# Designing a minibinder against flavodoxin

Target, flavodoxin: MAKVLIAYYSRKGQNYWNGSIKNLAKGNTEVVAEMIQKAVGGDLFEIETVKEYPVDYTECTEVAKEELRAKARPELKAYPESMDEYDVIFLGYPCWWGTMPMGVYTFLEHFNFSGKKIVPFCTHEGSRMGGSVNQIKKTAPGAVVPEGLPVHGAEAAEAEDEVAAWAKKSLSAEAGEAGFIKRTLHLG

Starting binder: DEDEEEEDLRELMEAAAEFLEAMDENPDFDEETERAMERLREALERLNINPDQAFHILYRYQRRNR

Predicted starting complex, target first:
């Protein structure tokens, strides 16, 4: 049985929510991460930056923009003790400026994911995955990175059946398999 | 007025689309991506909206294939 890590970054408090700013007691990405764990088991790990983002939503978007512009790697409060035991990593994050928050890059750069499967899930209000899958592939070379699951943030609490089905399929040897694609495509 | 708002909205959608394409194609956040981000920032300011609203608008527009 594949050993599973569910690693995620999630913003609580002020978030854009279906047309307005809402103060969330639990961030949307955390909600989805917990649904994944309920469906397939595995260890939950919350990615947390040492430096807190502003409580104000607009201020947070500006800090996130500057971090992206600067190619920042914010320091994290903690890491899993080891990545060696995990074969599959569900990686969750909100879509910030078309990509993952910079702290997720810090997390990915800390370990060697070669030979592992990184299964992304991204909470968004319209950007879907953005460019995040390509960013994961570049930041974690050698990992198998399927297309992942975009989850509309305002709908996250109602997505349990979809998330569960997707998570179970992602653990299947045939879900997103490069070998299956080769058998069905005329690769040149 | 409505004509100005339509022009601002069209610029917003173009800026948002350009930015997302740049992010997808240029994983190292190069100068072209920075230019696209600044274009999007200016469009956001004109309409007094946030990035999530812009991407939401773009998503609906692209689905209509206008």
């Amino acid at each position: 049985m594949a050993k599973v890590l569910i690693a995620y970054y999630s913003r609580k408090g002020q978030n854009y929510w279906n047309g307005s700013i809402k103060n969330l007691a639990k961030g949307n990405t955390e909600v989805v991460a917990e649904m994944i764990q309920k469906a397939v088991g595995g260890d939950l790990f919350e990615i947390e930056t040492v430096k807190e983002y502003p409580v104000d939503y607009t201020e947070c978007t500006e800090v996130a923009k500057e971090e992206l512009r600067a190619k920042a790697r914010p320091e994290l409060k903690a890491y899993p003790e080891s990545m060696d035991e995990y074969d599959v990593i569900f990686l969750g994050y909100p879509c910030w400026w078309g990509t993952m928050p910079m702290g997720v890059y810090t997390f990915l750069e800390h370990f060697n994911f070669s030979g592992k499967k990184i299964v992304p899930f991204c909470t968004h209000e319209g950007s879907r995955m953005g460019g995040s899958v390509n960013q994961i592939k570049k930041t974690a070379p050698g990992a198998v990175v399927p297309e992942g699951l975009p989850v509309h943030g305002a709908e996250a609490a109602e997505a349990e059946d979809e998330v569960a089905a997707w998570a179970k399929k992602s653990l299947s040897a045939e879900a997103g398999e490069a070998g299956f694609i080769k058998r069905t495509l005329h690769l040149g | 007025d409505e004509d100005e708002e339509e022009e601002d909205l069209r610029e917003l959608m173009e800026a948002a689309a350009e930015f997302l394409e740049a992010m997808d194609e240029n994983p190292d956040f190069d100068e072209e991506t920075e230019r696209a981000m600044e274009r999007l920032r200016e469009a956001l300011e004109r309409l007094n909206i946030n990035p999530d609203q812009a991407f939401h608008i773009l998503y609906r527009y692209q689905r209509r294939n206008r």

Every structure and binding effect here is a computed estimate, not a measurement.

## Around target W97 and R69

Problem: Step 1 makes the binder substitutions F19Y/P51I, in helices 1 and 3. How does binding respond?

Solution: Computed binding goes up sharply. Both positions still pack against target W97, but the tyrosine hydroxyl adds a hydrogen bond to its backbone, which phenylalanine cannot make. Binder M37 also gains contact with target R69. Either substitution may contribute, and both carry forward into the reference, the best design so far.

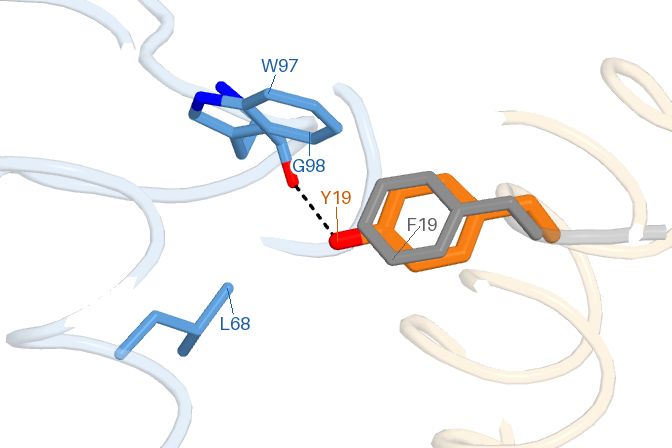
F19Y near target L68, W97 and G98, with the old side chain gray, the new one orange and target residues blue. These views use one predicted model apiece and draw its polar contacts as dashes; the text follows the consensus of the predictions, so the two can differ.

Problem: Step 2 tries E34D/I51L, in helices 2 and 3. What do these conservative swaps do?

Solution: They are predicted to weaken binding, so the reference stays. Binder residue 34 keeps its salt bridge to target R69, and residue 51 still rests on target W97. The contacts leave the drop unexplained.

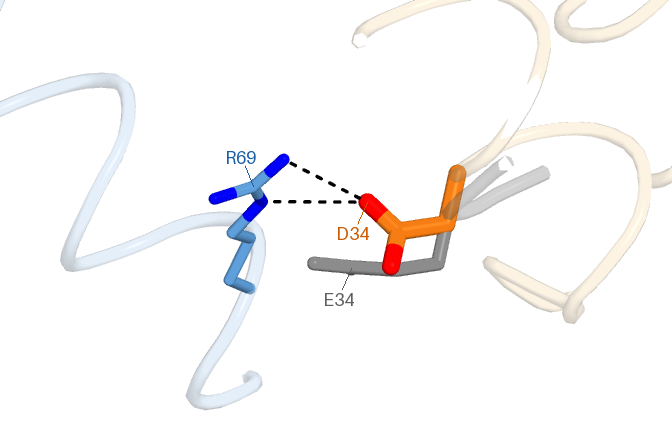
E34D beside target R69.

Problem: Step 3 introduces Y19R/Y59W, in helices 1 and 3. What happens?

Solution: Expected affinity falls steeply, and the pair is dropped. In the reference, binder Y19 engages target W97, while binder Y59 packs and hydrogen-bonds with target R128. The variant cannot be placed reliably, so its contacts are unknown.

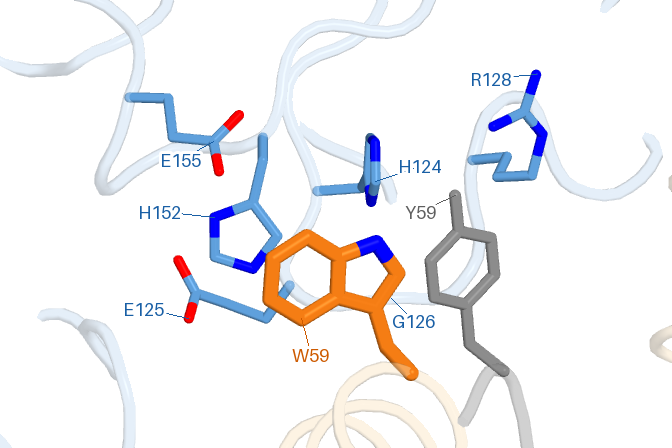
Y59W with target H124, E125, G126, R128, H152 and E155.

Problem: Step 4 pairs L20Q in helix 1 with F29I in the following loop. How does it fare?

Solution: Computed binding goes down sharply, leaving the reference in place. Binder residue 20 only grazes the target either way. Binder F29 spans target L68 and R69, whereas the smaller isoleucine reaches only L68. Binder M23 also loses target L68, and binder D24 and D28 lose hydrogen bonds to target N134 and K71, suggesting that the whole region loosens.

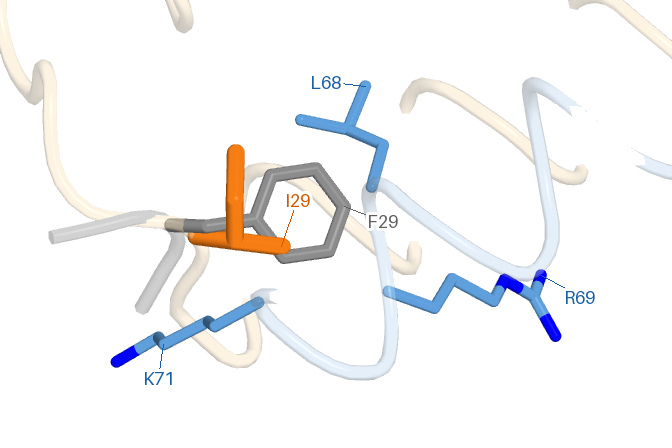
F29I with target L68, R69 and K71.

Problem: Step 5 places tryptophans in helices 2 and 3 with M37W/Q53W. What is the effect?

Solution: The pair is expected to reduce affinity greatly and is set aside. Binder M37 normally sits among target K65, L68, R69 and W97, and binder Q53 lies against target Y16. Bulky rings may not fit, but the variant's placement is too uncertain to tell.

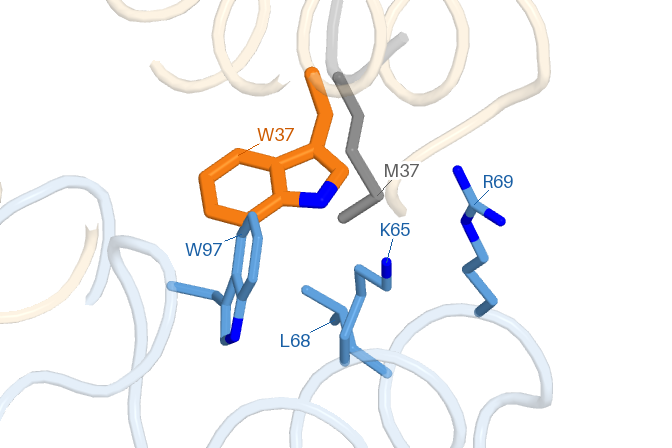
M37W among target K65, L68, R69 and W97, with the variant laid onto the earlier design's pose.

## The target's 125–127 loop and the W97 surface

Problem: Step 6 combines E34D with F55S in helix 3. Which way does binding move?

Solution: Computed binding drops heavily, and neither is kept. Binder D34 retains the salt bridge to target R69. Binder F55 covers target G126 and S127, while serine touches E125 and G126. Glycine leaves backbone exposed for a flat ring to lie on, so losing the ring plausibly hurts, though E34D may share the cost.

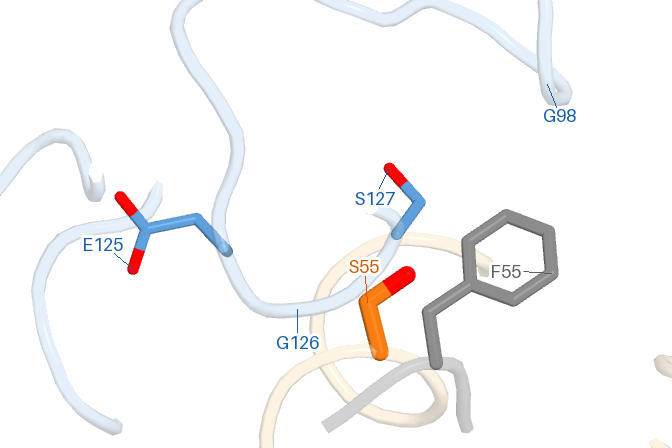
F55S with target G98, E125, G126 and S127.

Problem: Step 7 makes P27G in the first loop and M37L in helix 2. What follows?

Solution: Predicted binding is about level, so the reference stands. Binder G27 keeps the backbone hydrogen bond to target Q135 but loses proline's packing on K138. Binder L37 holds target R69 and W97 while releasing K65 and L68. New contacts, from binder H56 to target E125 and binder Y59 to target H124 and H152, may compensate.

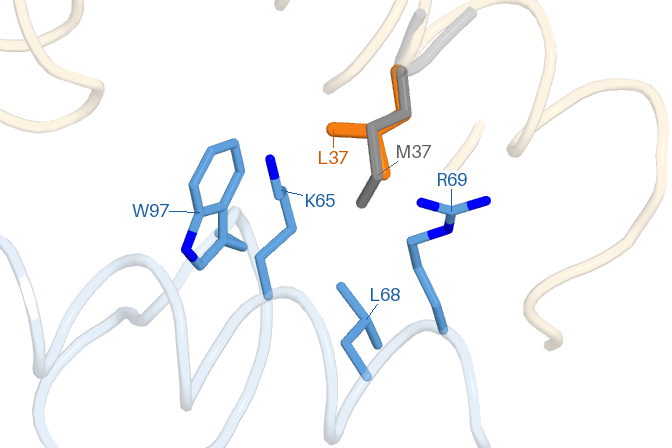
M37L with target K65, L68, R69 and W97.

Problem: Step 8 changes helix 3 with D52E/F55S. What is the result?

Solution: This is predicted to weaken binding severely and is discarded. Binder D52 packs on target Y16 and E125 and hydrogen-bonds to Y57. The longer glutamate touches both tyrosines but loses that bond and E125. Binder S55 again gives up target S127. Both F55S variants fare badly, although neither tests it alone.

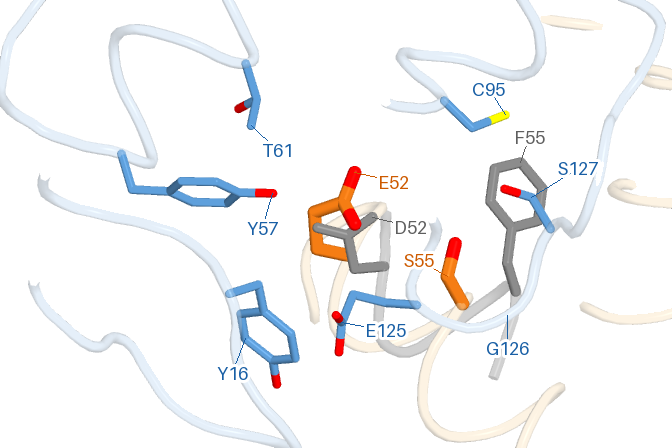
D52E/F55S with target Y16, Y57, T61, C95, E125, G126 and S127.

Problem: Step 9 tries M37L with Q53F. How does this combination compare?

Solution: Expected affinity is far lower, and the reference remains. Binder F53 still meets target Y16, but the binder shifts: its L37 moves to target G98, its F29 reaches target G130, G131 and N134, and its Y19 leaves target W97. Since M37L is tolerated in step 7, suspicion falls on Q53F or the combination.

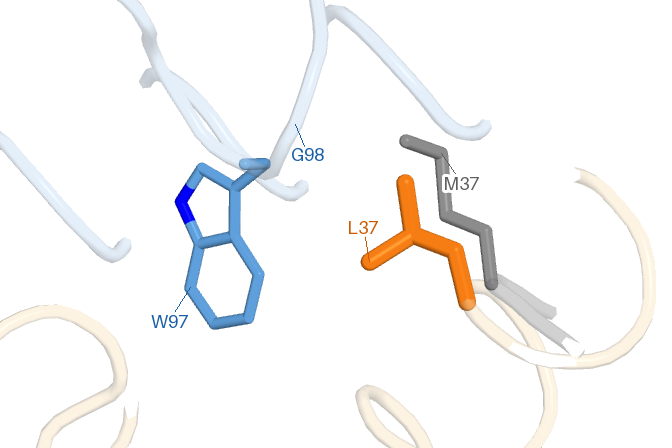
M37L near target W97 and G98, with the old binder laid onto the new pose.

Problem: Step 10 introduces P27H/F55Y. What do the new rings do?

Solution: Computed binding goes down, so neither carries forward. Binder Y55 covers target G126 and S127 as phenylalanine does. At binder position 27, the backbone hydrogen bond moves from target Q135 to K138. Binder Y59 gains target H152, but binder M23 and D28 lose target L68 and K71, which may account for the decline.

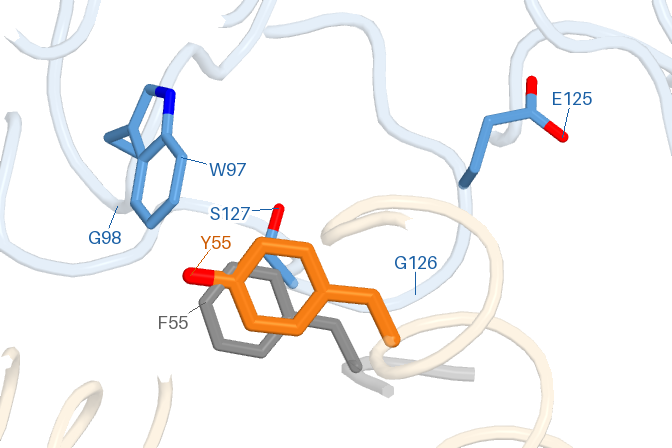
F55Y with target W97, G98, E125, G126 and S127.

## Target K65, H152 and the surrounding rim

Problem: Step 11 puts acidic side chains in helices 2 and 3 through R41D/Y59E. How does binding change?

Solution: The pair is predicted to strengthen binding greatly and joins the reference. Binder R41 only brushes target K65, a like charge, whereas D41 packs against it and forms a salt bridge. Binder E59 trades tyrosine's contacts with target R128 for packing on G126 and a hydrogen bond to H152. Better charge matching is a likely reason, but the two contributions cannot be separated.

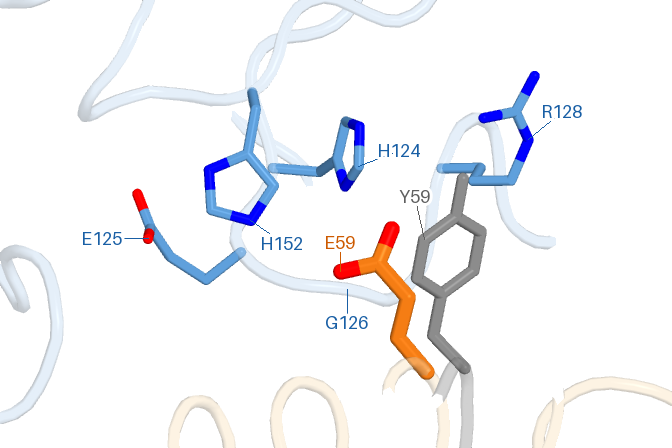
Y59E with target H124, E125, G126, R128 and H152.

Problem: Step 12 alters the loop before helix 3 with I49V/N50P. Does it matter?

Solution: Computed binding is essentially unchanged, and the reference is retained. Binder residue 49 has no lasting target contact either way. Binder P50 loses asparagine's hydrogen bond to target Y57 but packs on both Y16 and Y57, while binder H56 gains target N18. Packing may offset the lost bond.

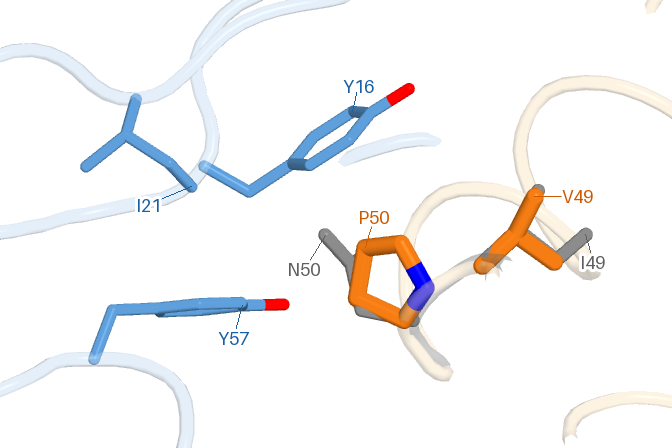
I49V/N50P near target Y16, I21 and Y57.

Problem: Step 13 pairs N26I in the first loop with F55L. What comes of it?

Solution: It is expected to reduce affinity and is not adopted. Binder residue 26 still just skims target Q135, and binder L55 still contacts target G126 and S127. Leucine may cover this backbone less well than a flat ring, but the contacts do not settle the cause.

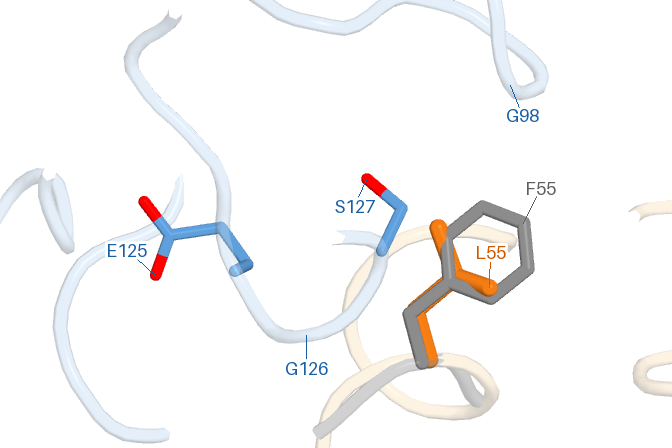
F55L with target G98, E125, G126 and S127.

Problem: Step 14 makes two binder phenylalanines more polar with F29T/F55H. What is the outcome?

Solution: Computed binding goes down steeply, so both phenylalanines stay. Binder T29 leaves target L68 and R69 for K71, while binder H55 remains on target G126 and S127. Binder L44 gains target W97, but binder M37 loses it, and binder I51 loses target T61. Disrupted hydrophobic packing is a plausible cause.

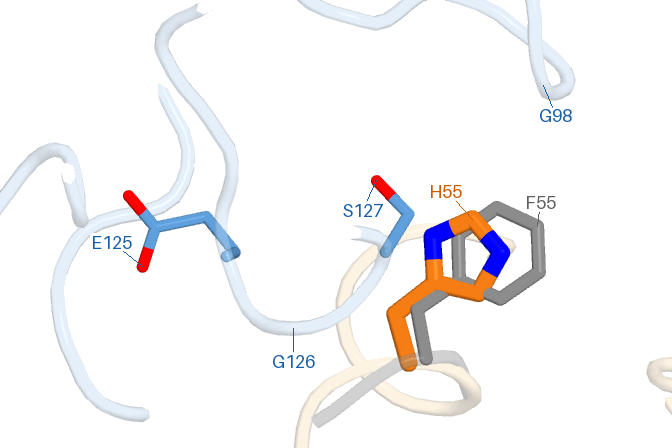
F55H with target G98, E125, G126 and S127.

Problem: Step 15 adds charges to the binder's loops with P27E/N50K. How does the design respond?

Solution: Predicted affinity holds about steady, and the reference is unchanged. Binder E27 keeps the backbone hydrogen bond to target Q135 but no longer packs on K138. Binder K50 gives up the hydrogen bond to target Y57 and packs on Y57 and T58. Both positions appear tolerant.

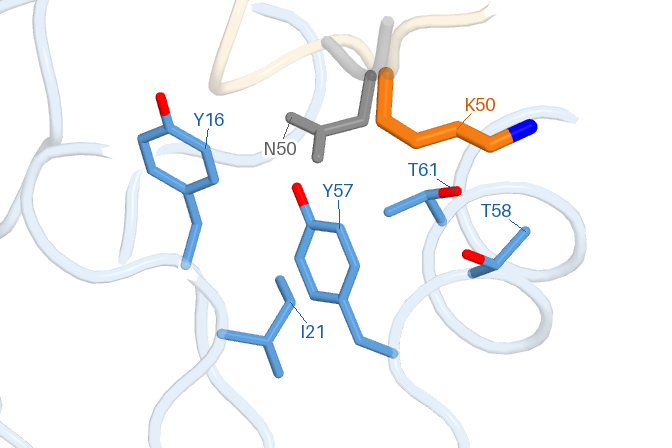
N50K with target Y16, I21, Y57, T58 and T61.

## What flavodoxin wants from a binder

The best design comes from step 11 and carries F19Y/R41D/P51I/Y59E. Its interface is confidently modelled, and its predicted binding is far stronger than the starting binder's.

Final binder: DEDEEEEDLRELMEAAAEYLEAMDENPDFDEETERAMERLDEALERLNINIDQAFHILERYQRRNR

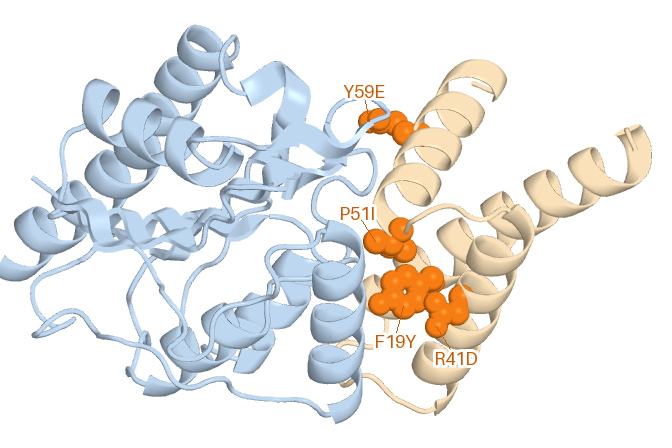
The final complex, with the target pale blue, the binder pale orange and side chains that differ from the start as orange spheres.

The predictions favor a hydrophobic centre around target W97 and L68. Binder Y19, M37 and I51 surround W97, with the tyrosine also bonding to its backbone, while binder M23 and F29 cover L68. Binder F55 lies on target G126 and S127, and every variant replacing it fares worse, though always alongside another substitution.

Around that centre, the predictions favor acidic binder side chains: D28, E34 and D41 opposite target K138, R69 and K65, with D52 and E59 hydrogen-bonding to target Y57 and H152. Binder positions 27, 49 and 50 allow some variation.

On the evidence of these paired substitutions, avoid a positive charge facing target K65, smaller or more polar replacements for binder F29 and F55, arginine at binder position 19, and bulky aromatics at binder positions 37 and 53.